The target is a MORN repeat protein from Taibaiella, possibly a single domain of it.

Target sequence: MGWNSIKYLLLLATLSGCLVALGQTKKTKPVKKEPEDSLNRTDERKQKQGTWFYRHEALRGEPAYSEFGNYKDDRKTGRWIKLDGENRLVSIENFSRGVLNGESQYYEEGKLTCIGTYRGLNPDNKVDSIWVTDPLSDQEVMVVVPSERGTMKHGLWRYYDARTGQLTREEEYQVDDLIFKKDFQYVTHTDSLRLKQRIDNMPHNRKTKSPERKVKSNIY

Starting nanobody, numbered sequentially along the chain: QVQLQESGGGLVQAGGSLRLSCAASRSLINADFMNWYRQPPGMQRELVATITSGGLTSYADSVKGRFTISRDRARNTVYLQMNSLKPEDTGVYYCNALLISLARSTVDNYWGQGTQVTVSS

Here is the predicted structure of the unmutated complex.
Amino acid sequence: MGWNSIKYLLLLATLSGCLVALGQTKKTKPVKKEPEDSLNRTDERKQKQGTWFYRHEALRGEPAYSEFGNYKDDRKTGRWIKLDGENRLVSIENFSRGVLNGESQYYEEGKLTCIGTYRGLNPDNKVDSIWVTDPLSDQEVMVVVPSERGTMKHGLWRYYDARTGQLTREEEYQVDDLIFKKDFQYVTHTDSLRLKQRIDNMPHNRKTKSPERKVKSNIY
Amino acid sequence: QVQLQESGGGLVQAGGSLRLSCAASRSLINADFMNWYRQPPGMQRELVATITSGGLTSYADSVKGRFTISRDRARNTVYLQMNSLKPEDTGVYYCNALLISLARSTVDNYWGQGTQVTVSS
């Protein structure tokens, strides 16, 4: 303990002397070169930052589209807007830390067809906790959800007829579970199934190859 | 009523320069995005350059370092300075403005009628 402590103290003394001698040599630039005024910017770590604007030209039968919004550390944040090849609205979506979180609006040929709500999970944690209301007991229950799920439908979802602008369907979700729905126009059973199929086939509602069809219904 | 009008196109030899102008209405000079697109012969329209209302700029890789977008608010004009022109730069160049209203959930989209640029070899 003694000799190692002495060596350590002597090393500190020499370092202090060197630091005093060199204290002023760092004054002369150079300045960091950075393109603070660039759109579509990446930082020194190659992470996307600030405002980004994409144009995806039509290719092999896929239509053109544009999208723009903000990044922080390679993650989408805030409001993101998507436009079709004619620059008409397709969607307005909100992101937090790279996942959908908050209200989203969806359009067909520039006309509003859906407003819905997502609950985004924090990707920096392994799990997230969500308060839900048991629809039978009205008791609040905390549900723990793996953050790997990313985002879930949670809250009110409203669907509109693109031609008339009238509300056609209202749904409420908790943690991707449909807990309530109401149709706002007179329909036969066949028309109701067609409406549901249309909503399910909207781009933002499509699930890749899931044969799953069971929806928790309802309501008395 | 004309809201965006391009000018300054023409015939130029490879290696030459042109400056395109887009005269914008007073309501559009401060659009959230002012863009230049081009449509080469027989090809689809492509984005060339962008300037935001805050002055941020971006360029397609094929024109980076040769083209410069700029804005003169006093003259209500957006410019595209095109240097070191190549035959591949031939096409109709369009000015475009996107005006975003998040309160109304709308995007107002305006196009000029285009100006022809021809670069001869």

All structures and binding effects described here come from computation, not measurement.

## Step 1: position 105

The swap is glycine in place of the binder's Ser105, a CDR3 residue that hydrogen-bonds to the target's Gln105. Set against the starting design, the variant is predicted to be an equivalent binder, so the start remains the current lead.

Gly105 only grazes the target. The binder's Leu102 gains contact with target Ile92, while its Ser58 loses a hydrogen bond to target Asn40. The serine's bond to Gln105 appears dispensable.

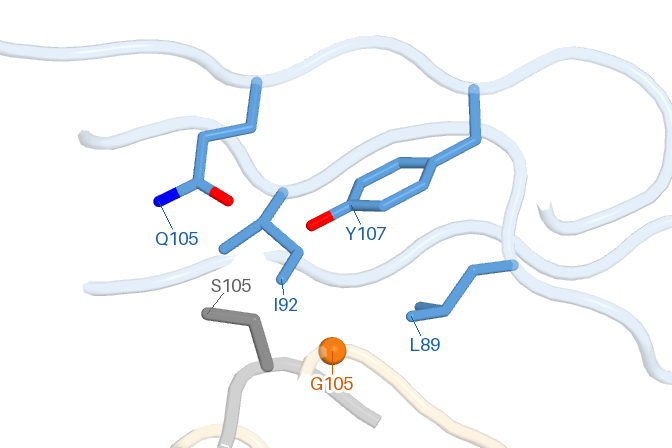
Glycine in place of Ser105 near target Leu89, Ile92, Gln105 and Tyr107, with the old side chain gray, the new one orange and target residues blue. Here and below, any dashes link polar atoms that lie close in one sampled model; some don't hold up in repeat predictions, and the text doesn't count them.

## Step 2: position 57

Methionine goes in place of Thr57 in CDR2, whose backbone hydrogen-bonds to the backbone of the target's loop residues Asp37 and Leu39. What this swap does is boost predicted binding, and the variant becomes the current lead.

The pose shifts, and Met57 keeps only the pairing with Leu39. No new side-chain contact explains the gain.

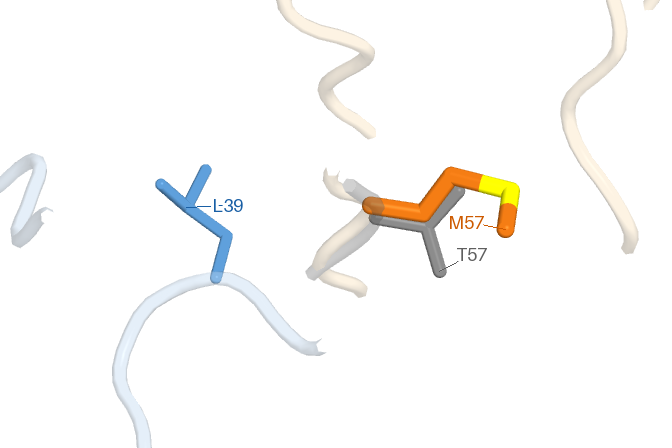
Methionine in place of Thr57, beside target Leu39.

## Step 3: position 96

Leucine goes in place of Asn96, at the base of CDR3, which only brushes the target's Asn87. Carrying it, the binder is about unchanged in predicted binding relative to the current lead, and the swap is dropped.

Leu96 is just as peripheral. In a shifted pose, binder Leu56 meets target Thr51 and binder Ser105 meets target Tyr107. Binder Ser58 loses its hydrogen bond to target Asn40, as does binder Asn109 to the backbone of target Glu86. These changes may cancel out.

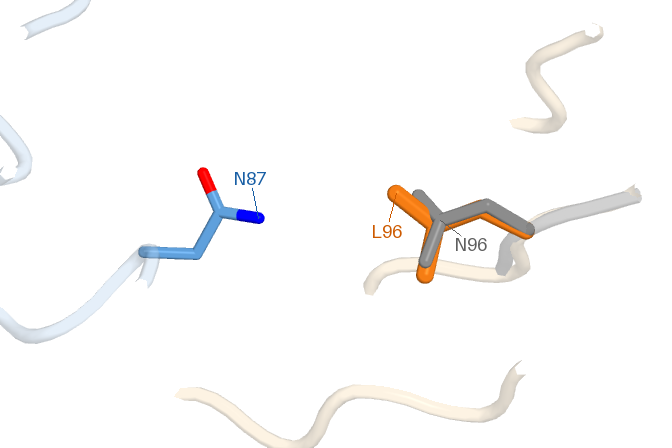
Leucine in place of Asn96 near target Asn87, with the old binder laid onto the new pose.

## Step 4: position 105

This step tries threonine in place of Ser105, the hydrogen-bond partner of target Gln105. The variant is computed to bind about as well as the current lead, which stays.

The pose moves, Thr105 rests against target Ile92, and the bond from binder Ser58 to target Asn40 goes. As with glycine, giving up the serine's bond seems to cost little.

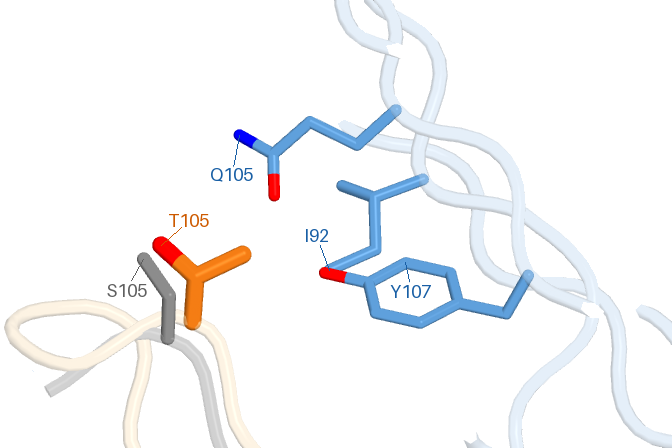
Threonine in place of Ser105 near target Ile92, Gln105 and Tyr107, with the old binder laid onto the new pose.

## Step 5: position 109

Leucine goes in place of Asn109 in CDR3, which hydrogen-bonds to the backbone of target Glu86 and lies against target Asn87. The effect is to reduce predicted binding sharply, and the current lead stands.

The variant has no reliable docking position. Leucine is close to asparagine in size, but its side chain cannot hydrogen-bond, so this target loop probably needs a well-placed polar partner.

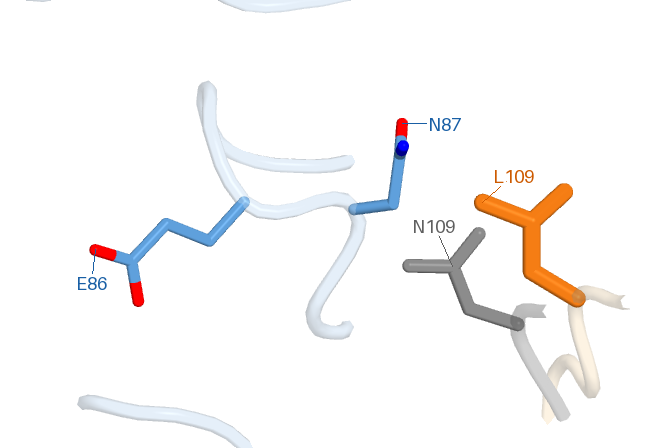
Leucine in place of Asn109, with target Glu86 and Asn87.

## Step 6: position 100

The swap is threonine in place of Ile100, a CDR3 residue in contact with the target's strand residues Phe68 and Ile81. With it, the binder is greatly improved in predicted binding and becomes the current lead.

Thr100 keeps Phe68 but leaves Ile81, and the pose shifts, breaking the bond from binder Ser105 to target Gln105. These losses do not explain the gain. Possibly the smaller, more polar side chain lets CDR3 settle better on the strands.

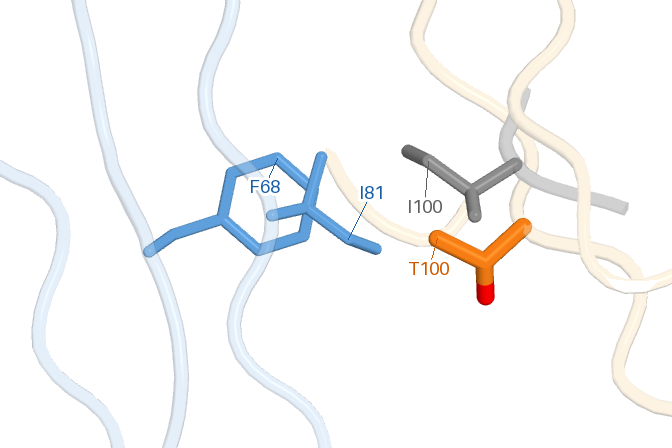
Threonine in place of Ile100, with target Phe68 and Ile81.

## Step 7: positions 33, 100 and 102

This step combines leucine in place of Phe33, valine in place of Thr100 and phenylalanine in place of Leu102. Phe33, in CDR1, sits against target Thr51, Phe53 and Phe68. In CDR3, Thr100 touches target Phe68 and Leu102 touches target Arg79. Set against the current lead, the variant is a far weaker predicted binder and is discarded.

No dependable pose emerges. Removing a ring from an aromatic patch is a plausible cause, but so is losing the threonine hydroxyl or enlarging residue 102.

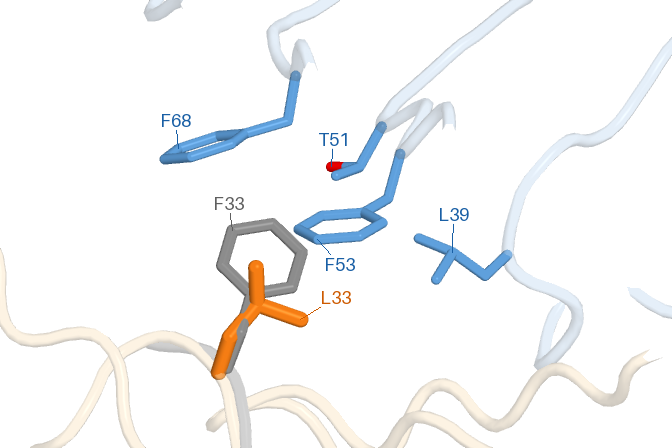
Leucine in place of Phe33 near target Leu39, Thr51, Phe53 and Phe68, with the variant laid onto the earlier design's pose.

## Step 8: positions 29, 102 and 105

The swaps are phenylalanine in place of Ile29, phenylalanine in place of Leu102 and arginine in place of Ser105. Ile29, in CDR1, has no lasting target contact, Leu102 leans on target Arg79, and Ser105 now skims target Arg79, Ile92, Gln105 and Tyr107. Together the swaps reduce predicted binding, and none is kept.

Phe29 finds no steady partner, and Phe102 still meets Arg79. Arg105 forms a salt bridge with target Glu103, contacts Gln105 and makes a backbone hydrogen bond to Tyr107. These favorable-looking contacts leave the loss unexplained. Phe102 also appears in step 7, which makes it a suspect, though it is not isolated.

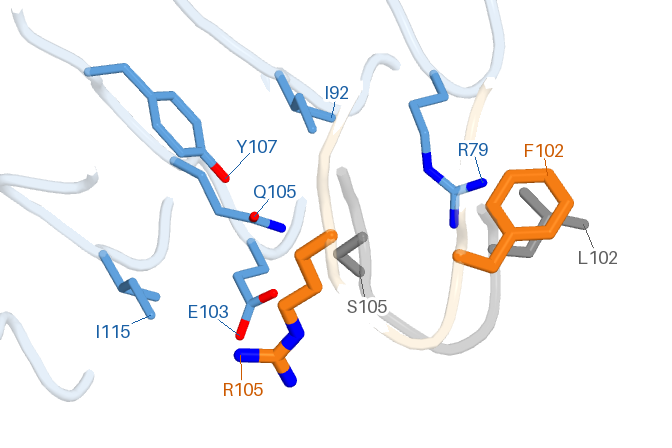
Arginine in place of Ser105 and phenylalanine in place of Leu102, near target Arg79, Ile92, Glu103, Gln105 and Tyr107.

## Step 9: positions 101, 104 and 105

CDR3 receives asparagine in place of Ser101, glutamine in place of Arg104 and tryptophan in place of Ser105. Ser101 grazes target Arg79, Arg104 has no steady partner, and Ser105 makes the same light contacts as before. Carrying these swaps, the binder is improved in predicted binding, and all three enter the current lead.

Trp105 spreads across target Arg79, Ile92, Glu103 and Gln105, and binder Leu102 gains a backbone hydrogen bond to Arg79. Asn101 and Gln104 hold no stable contact. A broad indole ring suits this mix of aliphatic and polar side chains, but the credit belongs to the set, since removing the charge of Arg104 could also matter.

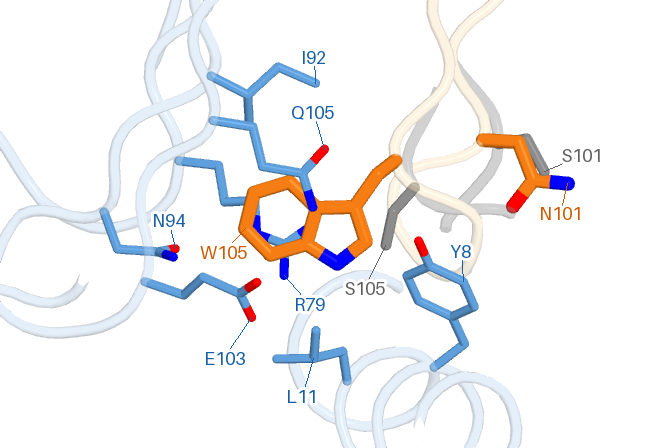
Tryptophan in place of Ser105 and asparagine in place of Ser101 near target Arg79, Ile92, Glu103 and Gln105, with the old binder laid onto the new pose.

## Step 10: position 98

Phenylalanine goes in place of Leu98 in CDR3, which nestles against target Phe53, Leu83 and Asn87. The variant is modelled as a far weaker binder than the current lead, so leucine stays.

Phe98 keeps Phe53 and Leu83 but loses Asn87 as the pose shifts. The binder's Tyr37 and Asn96 lose their hydrogen bonds to Asn87, and its Phe33 leaves target Thr51. The ring is probably too bulky, displacing neighboring contacts.

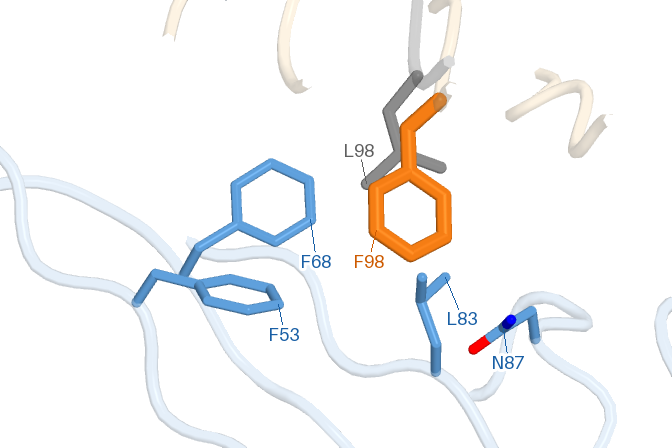
Phenylalanine in place of Leu98, among target Phe53, Phe68, Leu83 and Asn87.

## Step 11: position 106

The swap is serine in place of Thr106, a CDR3 residue in faint contact with target Ile92. It leaves predicted binding essentially as it was and is not carried forward.

Ser106 is equally marginal, although binder Trp105 gains a backbone hydrogen bond to target Tyr107. The threonine's methyl group seems to contribute little.

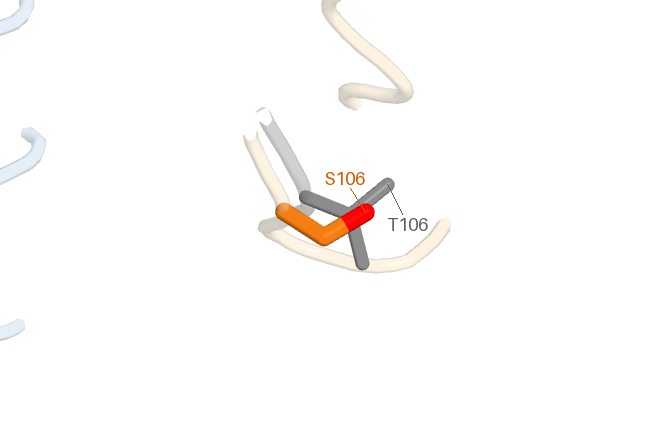
Serine in place of Thr106, with no target residue close enough to be drawn.

## Step 12: positions 57, 98 and 106

This step joins histidine in place of Met57, phenylalanine in place of Leu98 and serine in place of Thr106. In the current lead, Met57 pairs with the backbone of target Asp37 and Leu39, Leu98 meets target Phe53, Leu83 and Asn87, and Thr106 brushes target Ile92. With these swaps, predicted binding is severely impaired, and the lead holds.

His57 preserves the backbone pairing, Ser106 grazes target Leu89, and Phe98 lies against target Phe68 and Leu83. Binder Tyr37, Asn96 and Phe33 lose the same contacts as in step 10. Phe98 alone causes a large predicted drop and Ser106 alone does not, so Phe98 is the likely cause. The effect of His57 remains open.

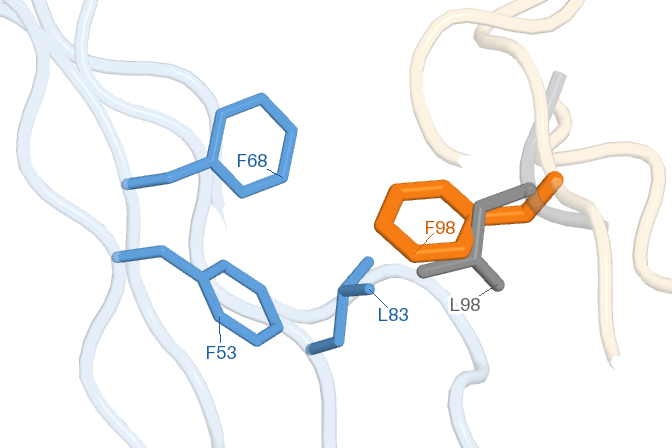
Phenylalanine in place of Leu98 near target Phe53, Phe68 and Leu83, with the old binder laid onto the new pose.

## Step 13: position 54

Lysine goes in place of Gly54, a CDR2 residue with no persistent target contact. The variant is predicted to be an equivalent binder to the current lead, which is retained.

Lys54 finds no steady partner either and probably stays exposed to solvent.

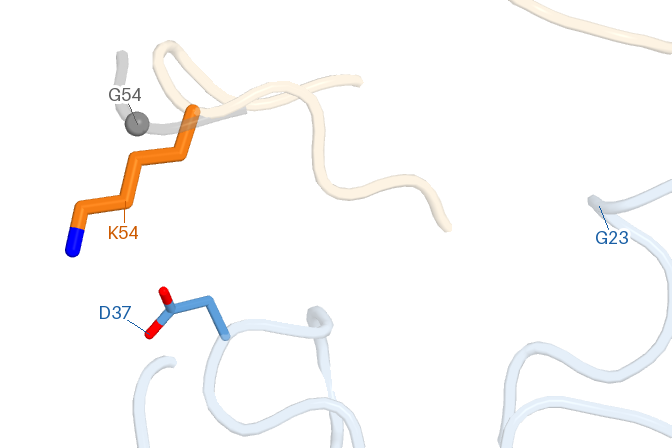
Lysine in place of Gly54, with target Gly23 and Asp37.

## Step 14: positions 56, 107 and 109

The swaps are threonine in place of Leu56, isoleucine in place of Val107 and proline in place of Asn109. Leu56, in CDR2, lies along target Asp37, Ser38 and Leu39, and Val107, in CDR3, meets target Ile81 and Leu89. Asn109 rests on target Asn87 and hydrogen-bonds to the backbone of the Glu86–Asn87 loop. The combination cuts predicted binding steeply and is dropped.

The complex cannot be placed with confidence. Proline cannot supply asparagine's hydrogen bonds, which echoes step 5, but the other swaps may contribute.

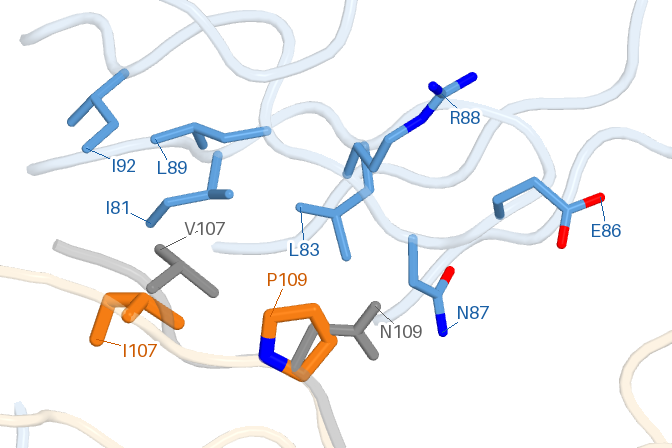
Isoleucine in place of Val107 and proline in place of Asn109 near target Ile81, Glu86, Asn87 and Leu89, with the variant laid onto the earlier design's pose.

## Step 15: positions 54, 56 and 96

Here the binder takes proline in place of Gly54, phenylalanine in place of Leu56 and glycine in place of Asn96. Gly54 has no regular partner, Leu56 covers target Asp37 to Leu39, and Asn96 now hydrogen-bonds to target Asn87. Relative to the current lead, the binder is heavily impaired in predicted binding, and the swaps are set aside.

The pose is again uncertain. Proline may distort CDR2, phenylalanine may crowd the target loop, and glycine removes a bonding side chain. These effects cannot be separated.

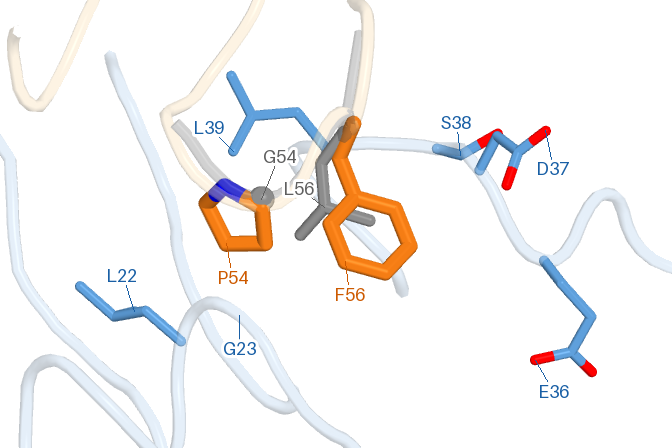
Phenylalanine in place of Leu56 and proline in place of Gly54 near target Asp37, Ser38 and Leu39, with the variant laid onto the earlier design's pose.

## Step 16: position 109

Glutamine goes in place of Asn109, which contacts target Asn87 and bonds to the backbone of the Glu86–Asn87 loop. Set against the current lead, the variant is a much weaker predicted binder and is not kept.

Gln109 still touches and hydrogen-bonds to Asn87, but the backbone bonds are gone. The binder's Tyr37 and Asn96 lose their bonds to Asn87, and its Trp111 loses contact with it. Taken with the leucine result, this suggests that the site needs both an amide and asparagine's shorter reach.

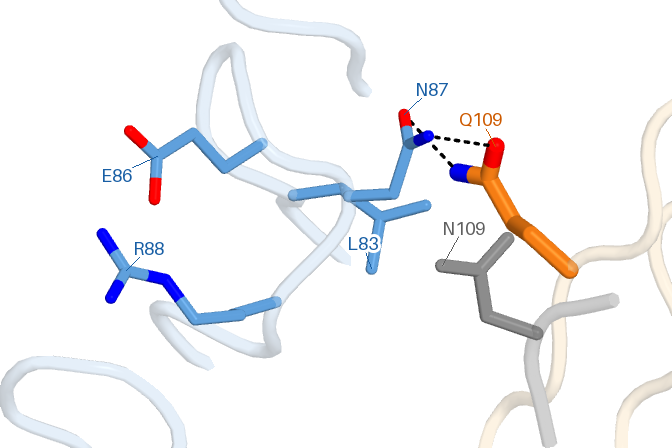
Glutamine in place of Asn109, with target Leu83, Glu86, Asn87 and Arg88.

## The resulting design

The best design is the lead from step 9, carrying Met57, Thr100, Asn101, Gln104 and Trp105. It is predicted to bind far better than the start, with a confidently modelled interface.

Final sequence: QVQLQESGGGLVQAGGSLRLSCAASRSLINADFMNWYRQPPGMQRELVATITSGGLMSYADSVKGRFTISRDRARNTVYLQMNSLKPEDTGVYYCNALLTNLAQWTVDNYWGQGTQVTVSS

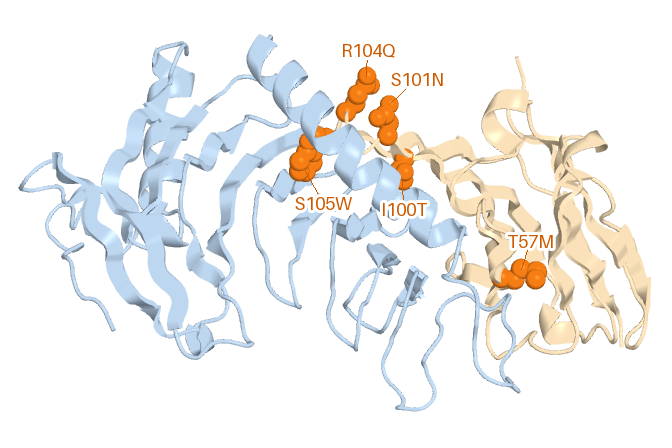
The whole final complex, with the target pale blue, the binder pale orange and the side chains that differ from the start as orange spheres.

## What the predictions favor

At the target's Glu86–Asn87 loop, the predictions favor a closely fitted polar network. Keep binder Asn109, supported by Asn96 and the framework residues Tyr37 and Trp111. Avoid leucine or glutamine at 109, and avoid enlarging the neighboring Leu98 to phenylalanine.

Across the target's strands, they favor threonine over isoleucine at binder position 100, against target Phe68. The best design also sets Phe33 and Leu47 on target Phe53, Val107 on target Ile81 and Leu89, and Leu102 on target Arg79, though none of these is tested alone. Tryptophan at 105, covering target Arg79, Ile92, Glu103 and Gln105, is favored in the company of Asn101 and Gln104. Phenylalanine at 102 is suspect, and a salt bridge from 105 does not ensure a gain.

Along target Asp37 to Leu39, the predictions favor methionine over threonine at binder position 57, with its backbone pairing intact. Leu56 is best left alone until tested singly. Binder positions 54 and 106 tolerate lysine and serine respectively, with no predicted benefit.